# Designing a minibinder for a Tissierellia acyltransferase domain protein

The target is a phospholipid/glycerol acyltransferase domain-containing protein from Tissierellia.

Target sequence: MKAIVWLVKTFVNIFFRIKFHDIDKIPTDGRVIICPNHKSNWDSVLLYLNFPRHIHFLAKKELFKNKLLAKILYSQDVIPVDRKKPSLKTIKQCIEVLENDEVLGIFPQGTRLAELKESDVKSGVALIAFKANSNVIPVKIVSTYKAFSKVDIYFGDEIEPRVDENLSQKENYELWSKEIIKQIKELG

Starting binder sequence: DKEAKIFKKFMKIFDKAGDEDEDTEEILKEAEEVLKEAKNSGASPILLRMLEALYIAIQFIASMQ

Backbone model:
């Protein structure tokens, strides 16, 4: 497994000129959610391979049907998800990653969007962050994703799941989720 | 020539791999076919290694989606 990761990392670093900005904002230990914008299938790979800590990402449940691929995915601690209807089991697994003081990677909109809108954030990220009492680091990835293109990855300040007791749970999740999107847009 | 043609196919697959609208399983099949074509035509070791790395990278992309 380490040899495969090294090969892919070398390949990616040859074909993409990757630069991390403000990587010192990533804590060296403890729970944290990494929340990048999503524009390309390369995004998770670009971030994962060069990130200073192991990131637990989510993958389509269908990928786990292939026995060999499933074995690889589980060996990398990838969490299966039904993107149409996320289960309570998936949410609990995400919370457990964070409760073990590890890194969870979640795209705030669940799918790639050409432009990031504050209204597009799914409350699932907020639920996980609030339940696990985990800060979120907004991340912005900027690239054309062409071979030999530059890839700029910007890390923002940690955003704490803060409860306003004058607001409903839904209102708190929405407000906090909008802040994440705002911070991602302001990066770079 | 044959090597230039194979490299052009490599670059096309590279571009497709980043496109979320493309079917990753179909891209993997296409990449496998190009790798076989390259081996059968005696492509340079460097091009063969690049094709193998691309194939594995697409598998890795699938594992992270």
């Amino acid at each position: 497994m380490k040899a495969i990761v090294w090969l892919v990392k070398t390949f990616v670093n040859i074909f993409f000129r990757i630069k991390f900005h403000d990587i010192d904002k990533i804590p060296t230990d403890g729970r944290v959610i990494i929340c990048p914008n999503h524009k390309s299938n390369w995004d998770s790979v670009l971030l994962y391979l060069n990130f200073p800590r192991h990131i637990h990402f989510l993958a389509k449940k269908e990928l786990f049907k292939n026995k060999l691929l499933a074995k690889i995915l589980y060996s990398q601690d990838v969490i299966p998800v039904d993107r149409k209807k996320p289960s309570l089991k998936t949410i609990k697994q995400c919370i457990e990653v964070l409760e073990n003081d590890e890194v969870l990677g979640i795209f705030p909109q669940g799918t790639r969007l050409a432009e990031l809108k504050e209204s597009d954030v799914k409350s699932g990220v907020a639920l996980i962050a609030f339940k696990a009492n985990s800060n979120v680091i907004p991340v912005k990835i900027v690239s054309t994703y062409k071979a030999f293109s530059k890839v700029d990855i910007y890390f923002g300040d940690e955003i704490e799941p803060r409860v306003d007791e004058n607001l409903s749970q839904k209102e708190n999740y929405e407000l906090w989720s909008k802040e994440i999107i705002k911070q991602i847009k302001e990066l770079g | 020539d044959k090597e230039a043609k194979i490299f052009k196919k490599f670059m096309k697959i590279f571009d497709k791999a980043g496109d979320e609208d493309e079917d990753t399983e179909e891209i993997l099949k296409e990449a496998e076919e190009v790798l076989k074509e390259a081996k059968n035509s005696g492509a340079s070791p460097i091009l063969l290694r690049m094709l193998e790395a691309l194939y594995i990278a697409i598998q890795f992309i699938a594992s992270m989606q």

All structures and outcomes here come from computed predictions of the interface, and no affinity has been measured.

## Helices 1 and 3 and the loop after helix 1

The first variant has glutamate in place of Asp15, a residue in binder helix 1 that only grazes target Lys146. The mutation is predicted to be neutral for binding, so the starting design remains the baseline. Glu15 also just brushes the lysine, which suggests that a longer reach with the same charge adds little.

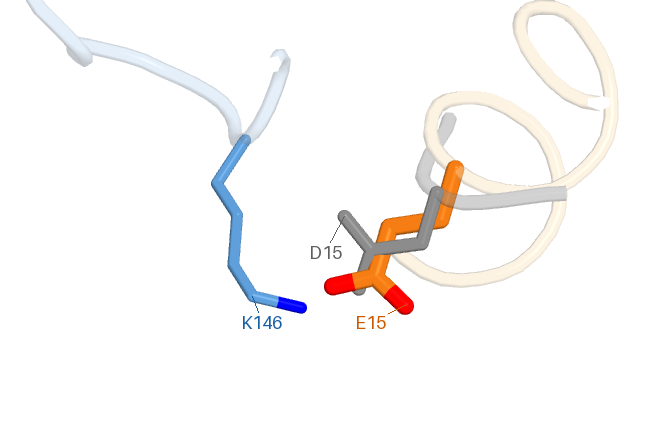
Glutamate (orange) in place of binder Asp15 (gray), with target Lys146 in blue. Here and below, any dashes link polar atoms that lie close in one sampled model; the text counts only contacts that most of the models share.

Next comes tyrosine in place of Ala53, which sits in binder helix 3 against target Leu7 and Phe11. Set against the baseline, this variant is a weaker binder in the model and is dropped. It yields no reliable bound structure, so the reason is a guess: a phenol ring may not fit where a methyl group does.

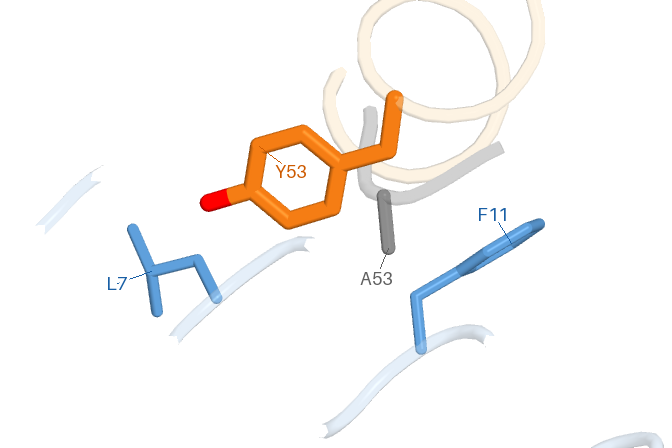
Tyrosine in place of binder Ala53, with target Leu7 and Phe11.

Leucine in place of Met64 alters the end of binder helix 3, where methionine meets target Ser44, Val45, Tyr48 and Phe57. Predicted binding strength seems level with the baseline, and methionine stays. Leucine misses Tyr48 but keeps the other partners, apparently enough for one hydrophobic side chain to stand in for another.

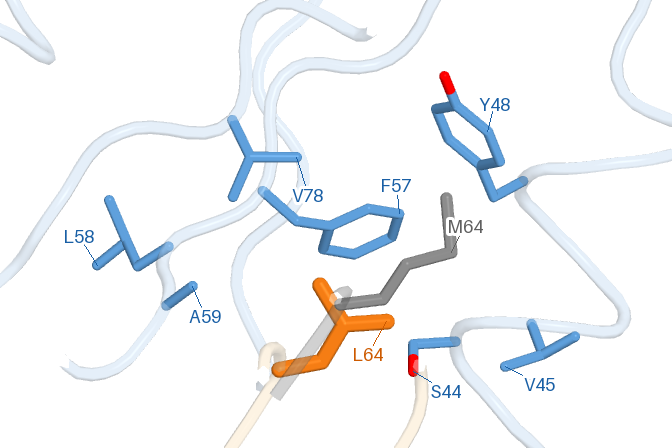
Leucine in place of binder Met64, with target residues including Ser44, Val45, Tyr48 and Phe57.

Histidine in place of Asp19 changes a binder loop residue whose backbone hydrogen-bonds to target Asn41. The mutation is computed to be neutral for binding and is not kept. His19 makes the same bond, and the side chain probably matters little because the main chain supplies the contact.

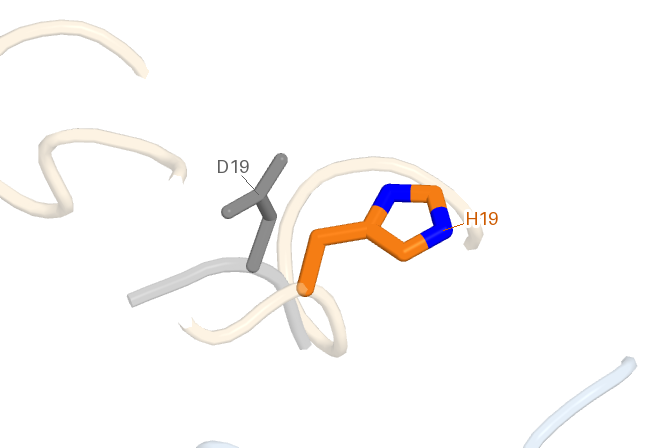
Histidine in place of binder Asp19, with no target residue near enough to show.

Tyrosine in place of Phe10 adds a hydroxyl to a ring in binder helix 1 that rests on target Phe11 and Phe15. Compared with the baseline, the variant is predicted to be a weaker binder, and it is discarded. The model cannot place it on the target with confidence. One plausible cause is the cost of burying a polar group among nonpolar rings.

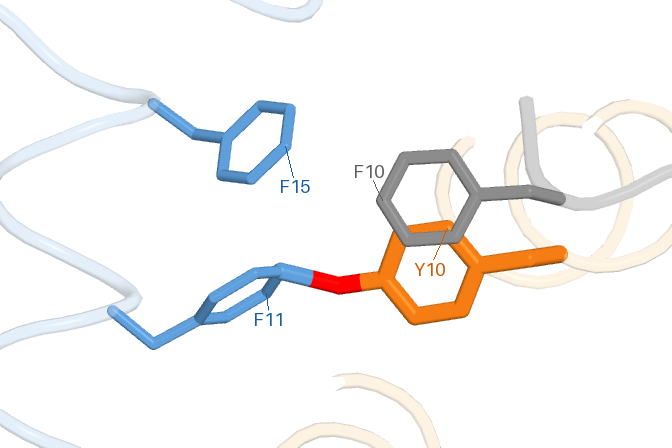
Tyrosine in place of binder Phe10, with target Phe11 and Phe15.

Alanine in place of Ser63 removes a hydroxyl near the end of binder helix 3, where serine touches target Leu73. Modelled binding strength seems higher than for the baseline, and Ala63 is carried forward. Alanine still touches Leu73, while binder Phe60 trades target Tyr48 for Ile72. A nonpolar side chain probably suits the neighboring leucine better, and alanine may also steady the helix.

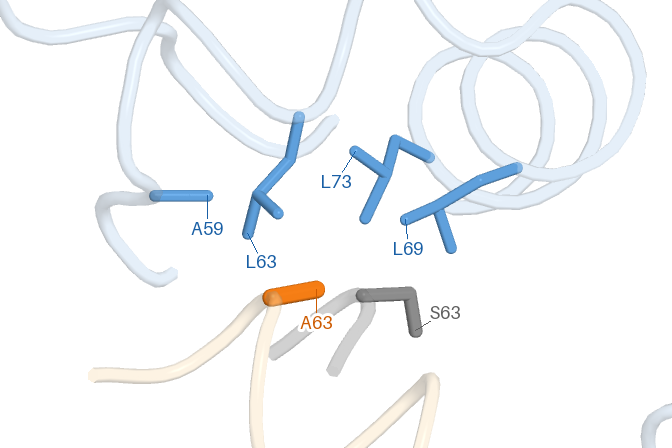
Alanine in place of binder Ser63, with target Ala59, Leu63, Leu69 and Leu73.

## The target's His38 loop and aromatic patch

The next variant puts phenylalanine in place of Glu20, a binder loop residue that hydrogen-bonds to target His38 and lies against Lys39 and Ser40. The mutation is predicted to be favorable for binding and joins the baseline. The hydrogen bond is gone, but the ring lies along target His38, Lys39, Ser40 and Asn41. Covering this loop may be worth more than a polar bond that has to compete with water.

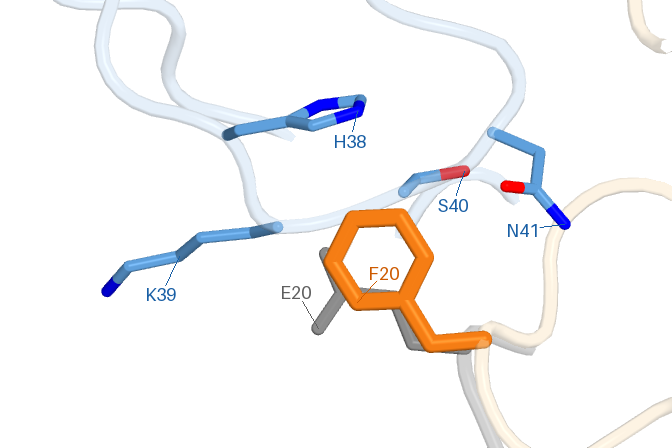
Phenylalanine in place of binder Glu20, with target His38, Lys39, Ser40 and Asn41.

Leucine in place of Phe10 returns to the binder ring that meets target Phe11 and Phe15. Set against the baseline, this variant is a stronger binder in the prediction, and Leu10 is adopted. Leucine keeps both partners. Elsewhere, binder Phe7 reaches target Phe15, binder Met11 reaches target Phe148, and the backbone of binder Phe14 hydrogen-bonds to target Trp42. A smaller, fully nonpolar side chain seems to let helix 1 settle more snugly, which would also fit the tyrosine result.

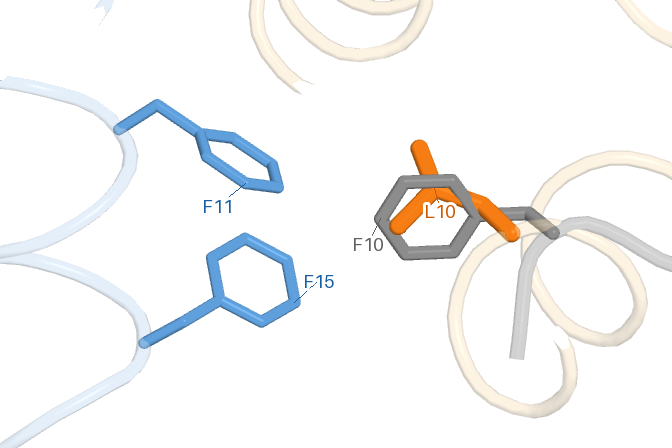
Leucine in place of binder Phe10, with target Phe11 and Phe15.

Methionine in place of Phe14 replaces a ring in binder helix 1 surrounded by target Phe11, Phe15, Phe16, Trp42, Lys146 and Ala147. Computed binding strength seems level with the baseline, so Phe14 remains. Methionine holds the aromatic partners and the backbone bond to Trp42 but loses Lys146 and Ala147, and binder Met11 and Asp15 also let go of that target loop. The aromatic patch may therefore matter more than the loop beside it.

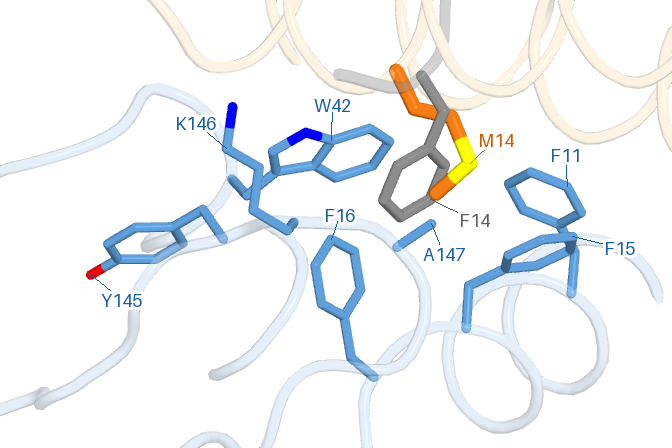
Methionine in place of binder Phe14, with target Phe11, Phe15, Phe16, Trp42 and Tyr145 through Ala147.

## The helix 3 face and its neighbors

Proline in place of Ile61 changes a residue in binder helix 3 that nestles against target Asn41 and Trp42. The mutation is predicted to be strongly unfavorable for binding and is rejected. Pro61 lies against target Ser44 and Val45 instead, and binder Ala63 loses target Leu73. Proline lacks the amide hydrogen needed for helical bonding, so it probably distorts this end of the helix.

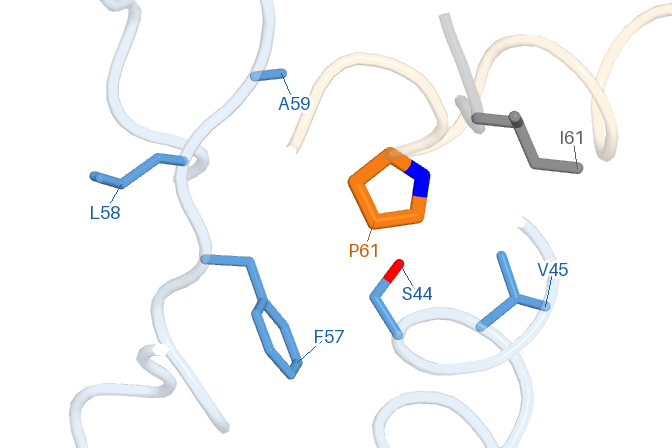
Proline in place of binder Ile61, with the old binder overlaid on the new pose and target Ser44, Val45, Phe57, Leu58 and Ala59 shown.

Isoleucine in place of Ala63 enlarges a binder residue that touches target Leu73 and shares a main-chain hydrogen bond with target Lys60. The variant is modelled as an equivalent binder to the baseline, and alanine stays. Ile63 touches target Leu63 and Leu73 but lacks the hydrogen bond, and binder Phe60 and Met64 change some partners. Gains and losses seem to cancel, suggesting that nonpolar character counts for more than size here.

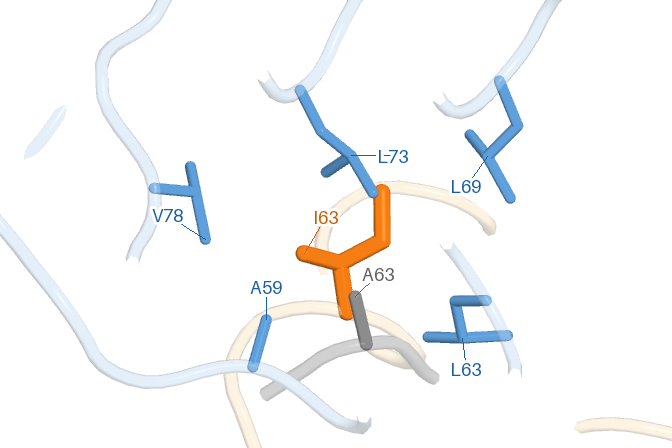
Isoleucine in place of binder Ala63, with target residues including Leu63, Leu69 and Leu73.

On binder helix 1, methionine in place of Phe7 removes a ring that leans on target Phe15. Predicted binding strength seems level with the baseline, which keeps Phe7. Methionine hardly reaches Phe15, while the backbone of binder Gln65 gains a hydrogen bond to target Arg112. The ring's contact may be peripheral, or the new bond may offset its loss.

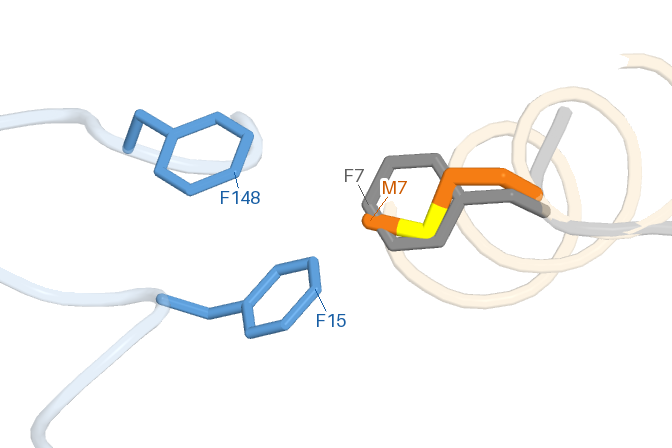
Methionine in place of binder Phe7, with target Phe15 and Phe148.

Leucine in place of Ile61 moves the branch point of the binder side chain that meets target Asn41 and Trp42. The mutation is computed to be highly unfavorable for binding and is dropped. Leucine keeps both partners and adds target Val45, but target Trp42 loses its contacts with binder Ala17 and Leu54 and its hydrogen bond to binder Phe14. The altered shape may disturb how both helices sit around the tryptophan.

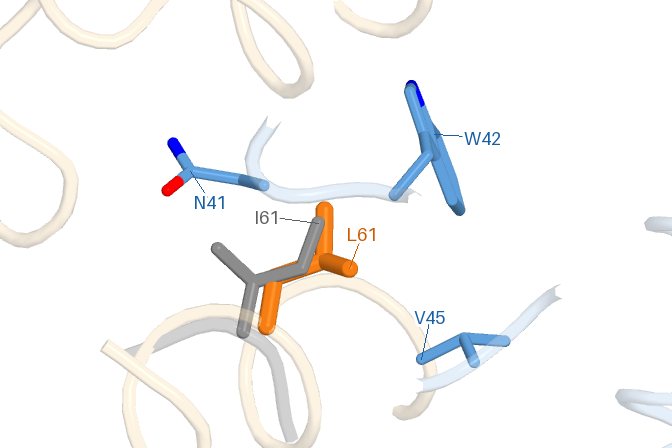
Leucine in place of binder Ile61, with target Asn41, Trp42 and Val45.

Threonine in place of Ile61 keeps the binder's beta branch beside target Asn41 and Trp42, in a smaller, polar side chain. Against the baseline, this variant is expected to be a much weaker binder, and isoleucine stays. Thr61 touches target Asn41, Trp42 and Val45, so the contacts do not explain so large a drop. Lost hydrophobic bulk and a partly buried hydroxyl are possible causes.

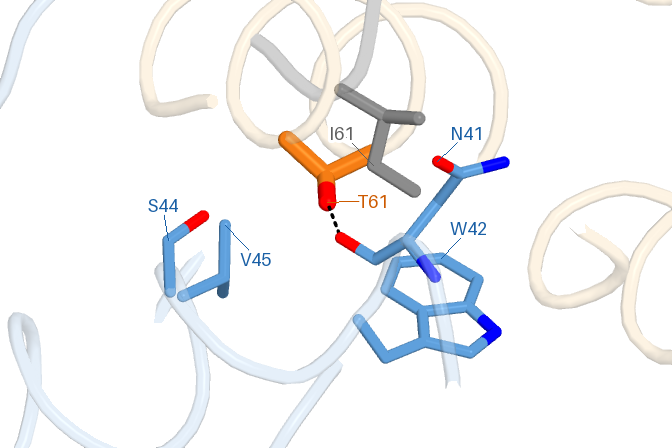
Threonine in place of binder Ile61, with target Asn41, Trp42, Ser44 and Val45.

Isoleucine in place of Met50 falls earlier in binder helix 3, where methionine lies on target Phe11 and Phe15. Modelled binding strength seems lower than for the baseline, so Met50 is retained. Isoleucine meets the same rings, but helix 1 contacts shift: binder Met11 replaces Phe7 on target Phe15, binder Phe14 loses its bond to target Trp42, and binder Asp15 leaves target Lys146. The stiffer, branched side chain may nudge helix 1 out of position.

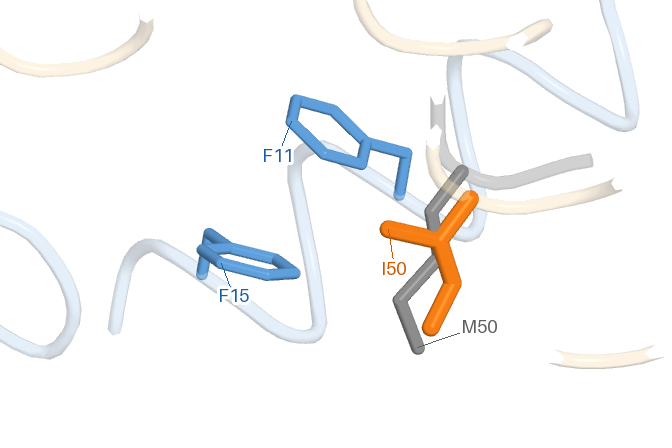
Isoleucine in place of binder Met50, with target Phe11 and Phe15.

Methionine in place of Phe60 replaces a ring in binder helix 3 that contacts target Val45 and Leu73. The mutation is predicted to be favorable for binding and enters the baseline. Met60 lies against target Val45 and Tyr48, and binder Met64 regains those same residues while giving up target Phe57. Binder Leu54 loses target Trp42. A flexible chain probably lets positions 60 and 64 share this surface better than a rigid ring does.

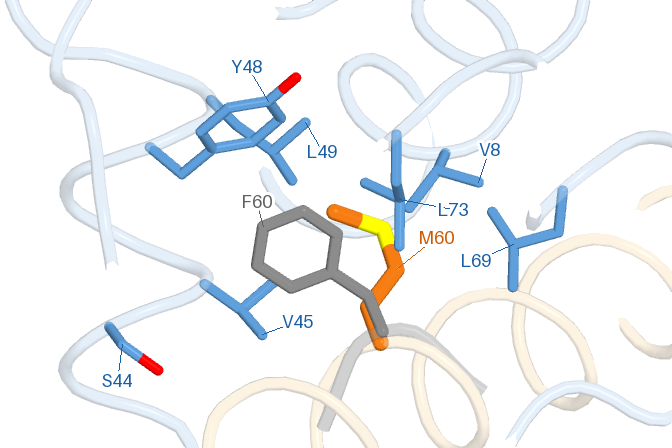
Methionine in place of binder Phe60, with target residues including Val45, Tyr48 and Leu73.

Leucine in place of Ile61 is now tested alongside binder Met60, with the isoleucine still against target Asn41 and Trp42. Set against this baseline, the variant is a far weaker binder in the prediction and is not kept. Leucine touches the same partners, and binder Met60 loses target Val45. That small change hardly explains the outcome, though the repeated result suggests a need for isoleucine's particular shape.

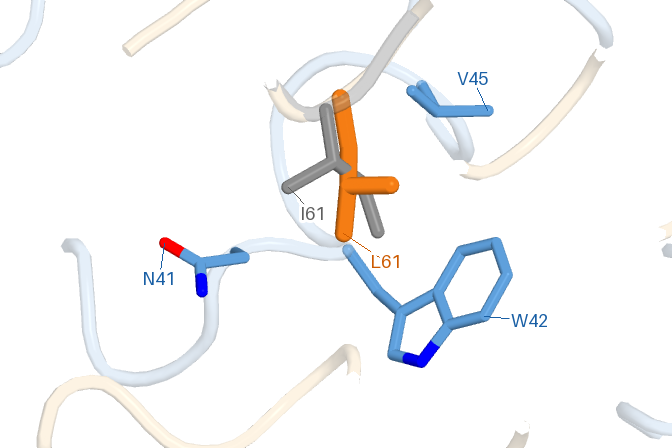
Leucine in place of Ile61 in the Met60 binder, with target Asn41, Trp42 and Val45.

## The whole interface

The best design carries leucine in place of Phe10, phenylalanine in place of Glu20, methionine in place of Phe60 and alanine in place of Ser63. It is predicted to bind far better than the starting design, and its interface is modelled with confidence.

Final binder sequence: DKEAKIFKKLMKIFDKAGDFDEDTEEILKEAEEVLKEAKNSGASPILLRMLEALYIAIQMIAAMQ

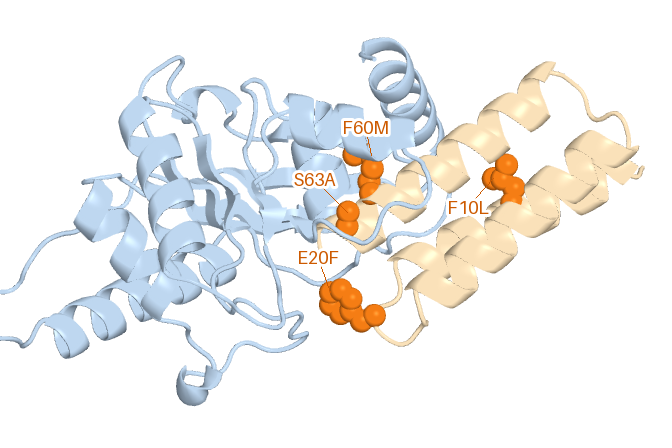
The final complex, with the target in pale blue, the binder in pale orange and the side chains that differ from the start as orange spheres.

The predictions favor a closely fitted hydrophobic face over target Phe11, Phe15, Trp42, Val45 and Tyr48. Binder Ile61, against target Asn41 and Trp42, is the most sensitive position tested. On the aromatic patch, the preferred binder residues are leucine at 10, methionine at 50, a small alanine at 53, and phenylalanine or methionine at 14. Toward the end of helix 3, the models favor methionine at 60, a nonpolar residue at 63, and methionine or leucine at 64.

Along the target loop from His38 to Asn41, the favored arrangement is a phenyl ring at binder position 20, next to backbone hydrogen bonds from binder residues 17 to 19. Binder positions 7, 15 and 19 tolerate the mutations tried without predicted gain. The predictions argue against tyrosine at 10 or 53, isoleucine at 50 and, above all, proline, leucine or threonine at 61.